Edits to a helical minibinder against a head-tail adaptor protein

The target is a head-tail adaptor protein from Acuticoccus, possibly a single domain of it. Its binding site is formed mostly by strands and loops, and the binder is a 65-residue miniprotein that meets it with two helices. All structures and binding effects here are computed rather than measured, and may be mistaken.

Target sequence: MITSGQLDKIIEIKALTQAQDEYGAISESWATFATVHAQRLETRTSDFLRASGEGSETVAAFRIRWRPDVSVADRLSCNGDNFEIIEVVELGRRRALELRCRGRV

Starting binder: QELSEEELRRRKRRRALTYLRGARTHLRMFGEYVKDNGEDVTKEEVQHAARKMERIMELAAKALQ

Folding the sequences together gives this model.
Amino acid sequence: MITSGQLDKIIEIKALTQAQDEYGAISESWATFATVHAQRLETRTSDFLRASGEGSETVAAFRIRWRPDVSVADRLSCNGDNFEIIEVVELGRRRALELRCRGRV
Amino acid sequence: QELSEEELRRRKRRRALTYLRGARTHLRMFGEYVKDNGEDVTKEEVQHAARKMERIMELAAKALQ
Repeated sequence: MITSGQLDKIIEIKALTQAQDEYGAISESWATFATVHAQRLETRTSDFLRASGEGSETVAAFRIRWRPDVSVADRLSCNGDNFEIIEVVELGRRRALELRCRGRV
Repeated sequence: QELSEEELRRRKRRRALTYLRGARTHLRMFGEYVKDNGEDVTKEEVQHAARKMERIMELAAKALQ
């Protein structure tokens, strides 16, 4: 169970957004759709990420209050570090999410 | 590092399955949200969920290539 005091980081959660330019070409960009408090976990999450076949990226996990709109393949940033969400784990009945991430540059 | 062809195929399969499990989780979470909120669920929320599902399925398909 997490409490407000344990959510001491702020993260931006981003989804892929498509835009069409004036020539009709589709471009993609990552847009923040949520800025939330999170607990950053310093665990050995790299083992499950290695099973997914990802390379040498740094591994982290984040716990946030439950919300319905965060999914695998979303991205997040925390204190300048960038991550891709590779697994979303629900903790409790609609209480919290654990966002398991691989690192990005 | 060089990987065998078999190891590369196993990694692709695992990545695709990770995306598919993610899609199942997202669908379940959104379904519970709809169940609890009923008519208060907005068109934008449904469209957002649909776009995410489509993206995740695309990533799963690409992972198998």

The target site mixes nonpolar residues (W66, P68, V72, I86, V88, L97) with acidic ones (E54, D69, D74, E90) and arginines (R93, R94, R102). Each variant is built on, and compared with, the best design so far, called the template. Residues belong to the binder unless assigned to the target.

(1) Y19I replaces a helix 1 tyrosine that rests on target V72. The edit is predicted to weaken binding. Isoleucine only grazes V72, and H26 loses target D69, although K52 gains target S71. The shorter, branched side chain probably cannot cover the valine as the ring does. Tyrosine stays.

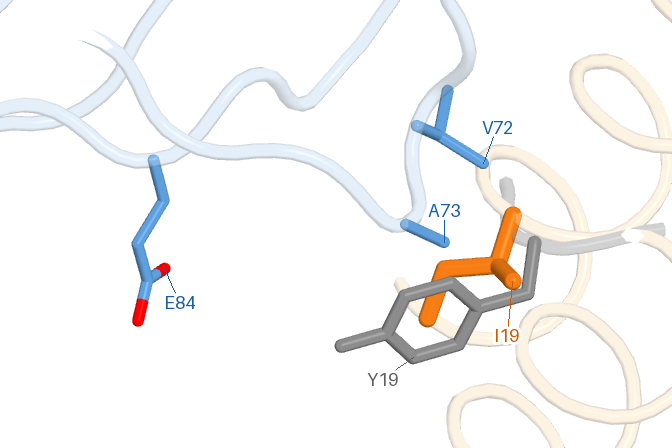
Y19I near target V72, A73 and E84, with the old side chain in gray, the new one in orange and target residues in blue. Throughout, dashed lines are the polar contacts of just the one model drawn; the discussion ignores those that don't recur across predictions.

(2) R14N and R55D remove arginines that lie against target A51 (from helix 1) and L16 (from helix 2), respectively. In this binder, the pair sharply reduces predicted binding, and no reliable pose emerges. Losing positive charge opposite a partly acidic site may be responsible, but the edits cannot be separated. Neither is kept.

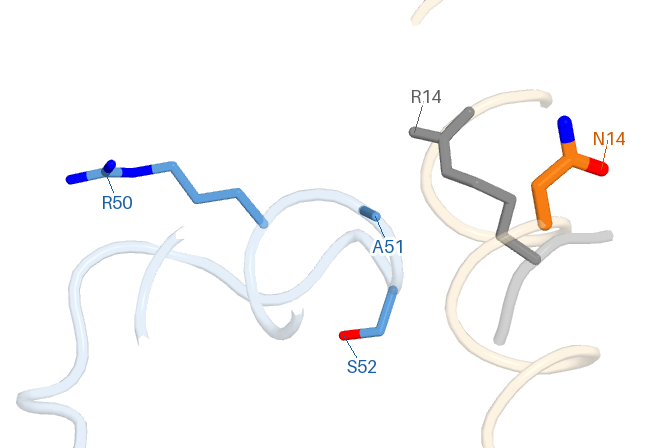
R14N near target R50, A51 and S52, with the variant laid onto the earlier design's pose.

(3) R28K and M29L alter neighbors on helix 1. R28 forms a salt bridge with target E90, while M29 sits against target W66, P68, V88 and L97. This variant is predicted to bind more strongly than the template. Lysine preserves the bridge, and leucine retains W66, P68 and L97 while exchanging V88 for E90. T25 now reaches target V88, and H26 leaves target D69 and S71. The less flexible leucine may suit this nonpolar patch, though neither edit can be credited alone. Both enter the template.

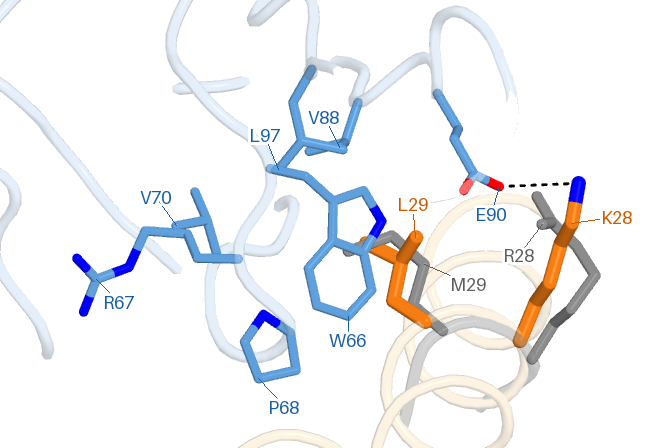
R28K and M29L near target W66, P68, V88, E90 and L97.

(4) I56L changes a helix 2 residue in contact with target V72. When introduced into this binder, it improves computed binding. Leucine still meets V72, T18 gains target I86, and H26 recovers target D69 and S71, while L59 slips from target A73. Branching farther from the backbone favors a helix and may let both helices settle more closely. This variant becomes the template.

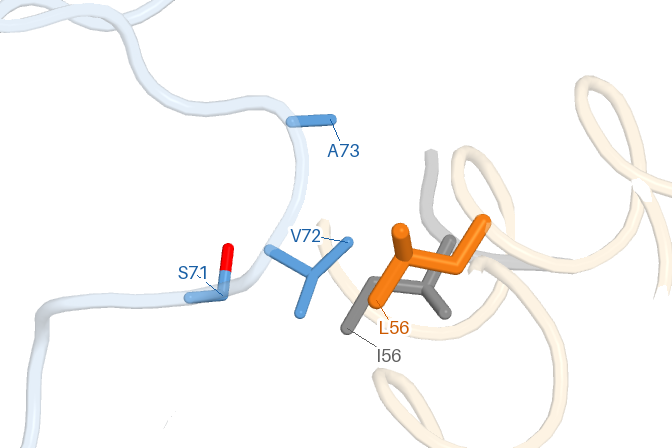
I56L beside target S71, V72 and A73.

(5) R11A shortens a helix 1 arginine that has no stable contact with the target. With this edit present, the binder's hold is expected to loosen greatly. Alanine makes no stable contact either, but the pose shifts and E32 loses target R94. The contacts at position 11 do not explain the result, and the edit is dropped.

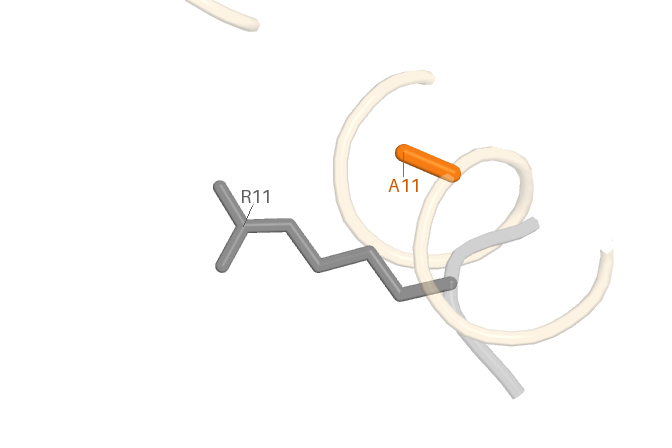
R11A, with the old binder laid onto the new pose and no target residue close enough to draw.

(6) R11A is now paired with R55L, which replaces an arginine that only brushes target L16 and Q18. In the computational screen, the pair is predicted to leave binding about unchanged. A11 remains out of contact, L55 rests on L16, and K52 gains a hydrogen bond to target S71. Since R11A alone fares so poorly, the leucine contact may compensate for it; R11 is evidently not required in every setting. The template stands.

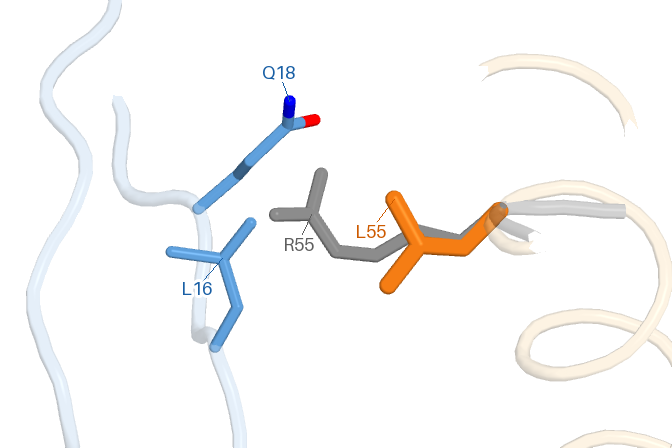
R55L beside target L16 and Q18.

(7) E32K and R55E each reverse a charge. E32, on helix 1, leans on target R94 close to the similarly charged target E90, and R55 skims target L16 and Q18. The pair is predicted to weaken binding greatly. K32 bridges to E90 and contacts R94 and target W66, but K28 loses its own bridge to E90. E55 finds no stable partner, and K52 loses its hydrogen bond to the backbone of target D69. The two lysines may compete for E90. Alternatively, an acid at 55, also present in variant 2, may be unfavorable. Both edits are discarded.

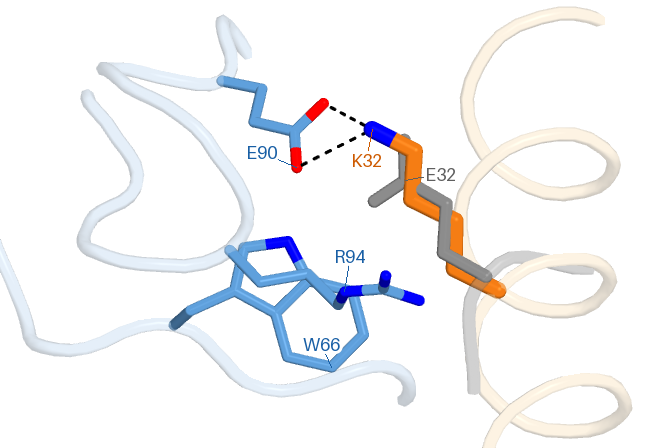
E32K among target W66, E90 and R94.

(8) G22E and Y33R add charges to helix 1, where G22 lightly touches target V72 and Y33 lies on target P68. In this binder, they reduce predicted binding severely, leaving no dependable pose. Glutamate may crowd a close approach that glycine permits, and arginine gives up a ring suited to stacking on proline. Either could be responsible, and neither is retained.

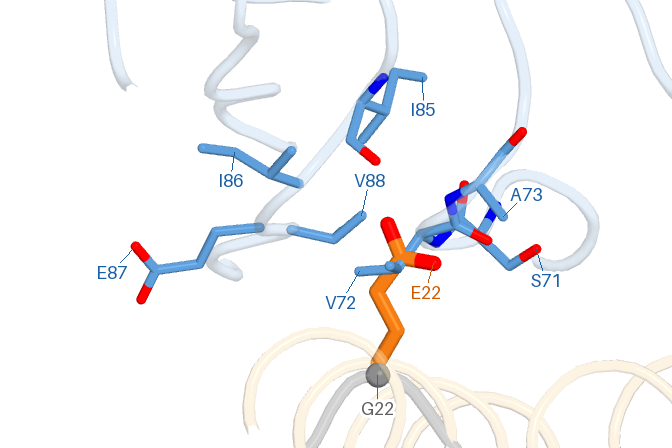
G22E near target V72, I86 and V88, with the variant laid onto the earlier design's pose.

(9) G22S and Y33L place uncharged residues at the same positions, again replacing the glycine beside target V72 and the tyrosine on target P68. This variant is predicted to bind far more weakly than the template, and its pose is also unresolved. Added charge therefore seems insufficient to explain both results. The site may need glycine at 22, a ring at 33, or both, and the template keeps them.

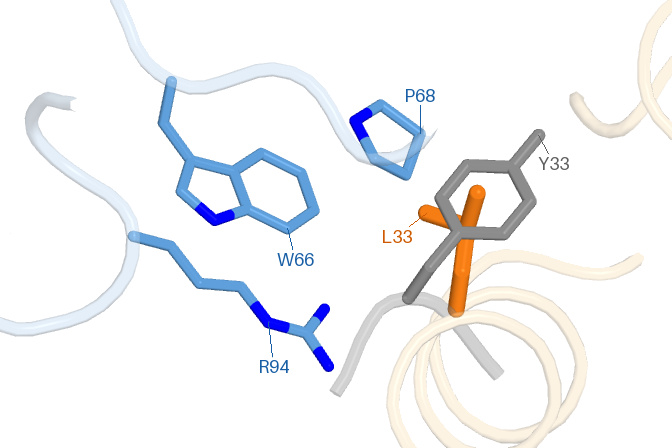
Y33L near target W66, P68 and R94.

(10) R15M removes a helix 1 charge near target R102, which is also positive. It comes with K52D, replacing a helix 2 lysine that hydrogen-bonds to the backbone of target D69 and forms a salt bridge with target D74. When introduced together, they greatly impair modelled binding, and the binder cannot be placed reliably. Aspartate can make neither of the lysine's interactions and would face two acids, so K52D is the likelier cause, although it is not isolated. Both are set aside.

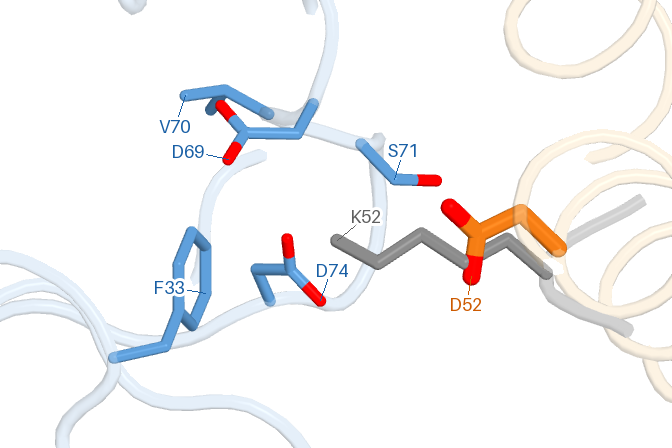
K52D near target D69, S71 and D74.

(11) K43P replaces a helix 2 lysine with no lasting target contact. With this edit present, the binder's grip is expected to hold. Proline likewise stays clear of the target, and is probably tolerated because it lies near the start of the helix, where it disturbs little backbone hydrogen bonding. The template is unchanged.

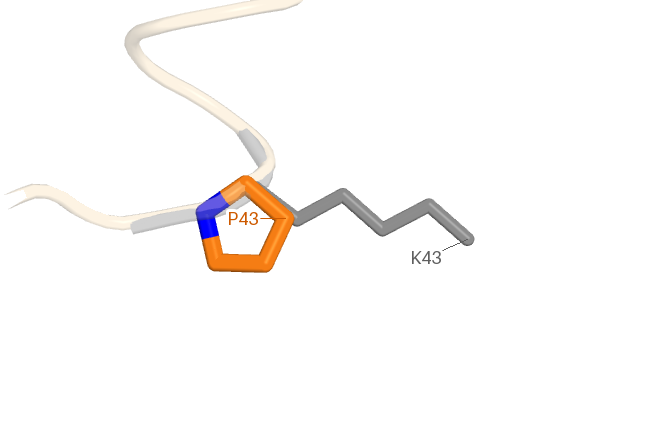
K43P, with no target residue close enough to draw.

(12) E32D shortens the acid that touches target R94 near target E90. In the screen, it is predicted to leave binding essentially as it is. Aspartate forms a salt bridge with R94 and touches target W66, but remains near E90, while K35 now approaches the positive R94. Attraction and repulsion may cancel. E32 stays.

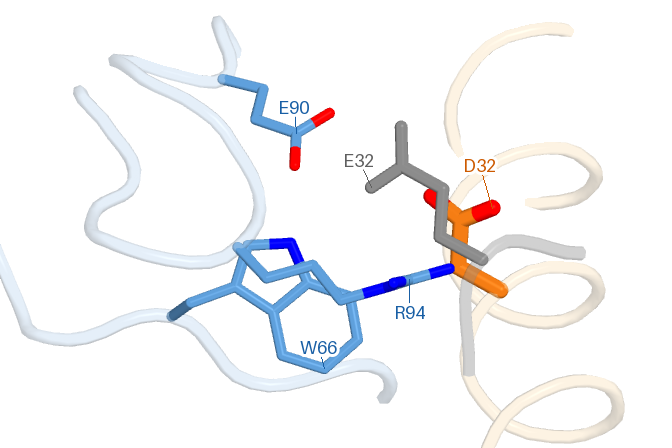
E32D among target W66, E90 and R94.

(13) D36V removes a helix 1 acid that bridges to target R93 and R94, and L59A trims a helix 2 leucine in faint contact with target A73. The pair is predicted to weaken binding. Valine still touches R94 but forms neither bridge, and A59 has no stable target contact. Valine's poor fit in helices or lost leucine packing could contribute, so the bridges cannot simply be blamed. Neither edit is adopted.

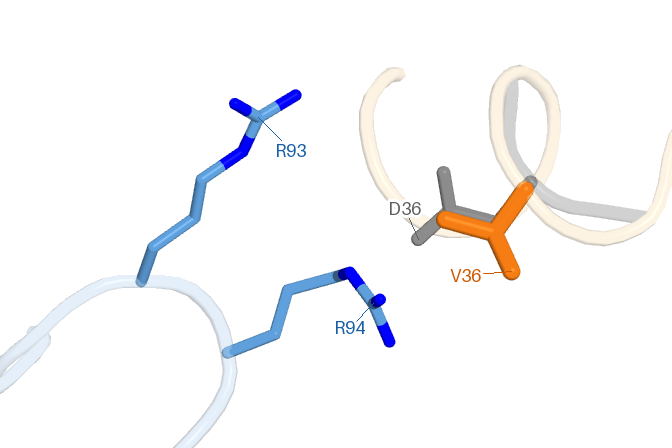
D36V beside target R93 and R94.

(14) R14E reverses the charge of a residue that, in this template, lies against target E54. In this binder, the edit does not appreciably alter predicted binding. Glutamate loses that contact, and K52 gains a hydrogen bond to target S71. Position 14 appears permissive, which casts more suspicion on R55D in variant 2, although that variant had a different template. R14 is retained.

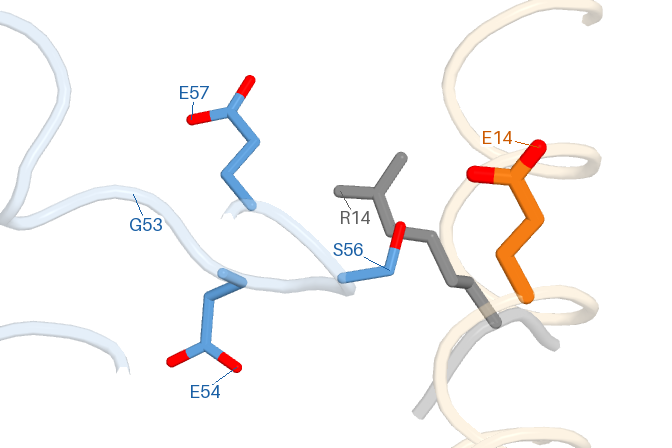
R14E near target E54, S56 and E57.

(15) H26F replaces a helix 1 histidine resting on target D69 and S71. This variant is predicted to bind about as strongly as the template. Phenylalanine covers the same residues, while T18 loses target I86. A flat ring seems sufficient here, without histidine's polar nitrogens. The edit is not carried forward.

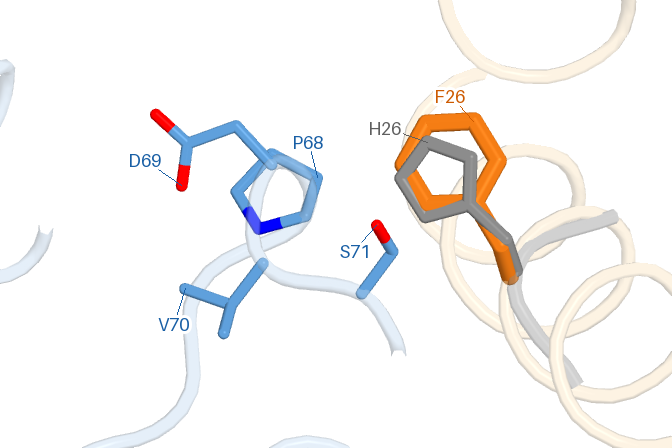
H26F beside target D69 and S71.

(16) D36A removes the salt bridges to target R93 and R94 with no accompanying edit. When introduced into this binder, it has little or no effect on computed binding. Alanine still touches R94. The bridges thus appear dispensable, which points to valine itself or to L59A in variant 13. D36 remains.

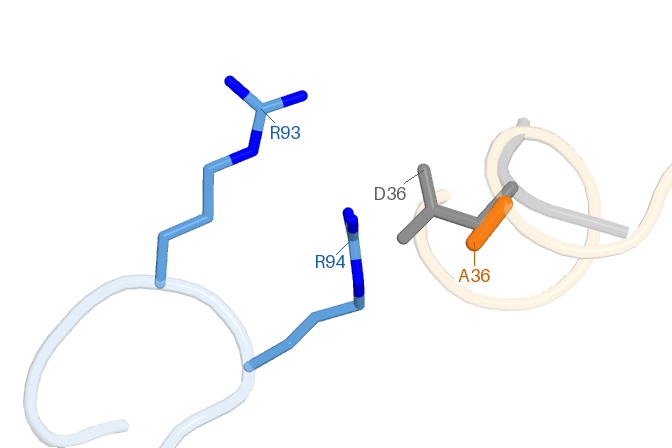
D36A beside target R93 and R94.

The best design overall is variant 4, carrying R28K, M29L and I56L. It is predicted to bind far better than the starting binder, and its interface is modelled with confidence.

Final binder: QELSEEELRRRKRRRALTYLRGARTHLKLFGEYVKDNGEDVTKEEVQHAARKMERLMELAAKALQ

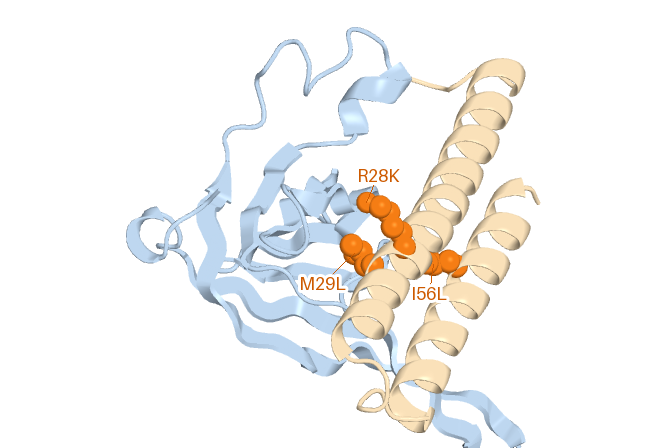
The whole final complex, with the target in pale blue, the binder in pale orange and side chains that differ from the start as orange spheres.

The predictions favor a binder that covers the target's nonpolar residues closely. Target V72 is best met by tyrosine at 19 and leucine at 56, with isoleucine less favorable at either. Leucine at 29, against target W66 and L97, is favored together with lysine at 28, paired with target E90. T18 and T25 cover target I86 and V88, and position 26 accepts either ring tried. Evidence from paired edits supports keeping glycine at 22, tyrosine at 33 on target P68, and lysine at 52 for target D69 and D74.

The predictions argue against acids at 52 or 55, a second lysine near target E90 at 32, and the combination of D36V with L59A, although these changes are seen only in pairs. R11 is best kept, since its loss is tolerated only alongside R55L. Positions 14, 36 and 43 allow some freedom, and neither gaining nor losing a salt bridge to target R94 is by itself enough to change predicted binding.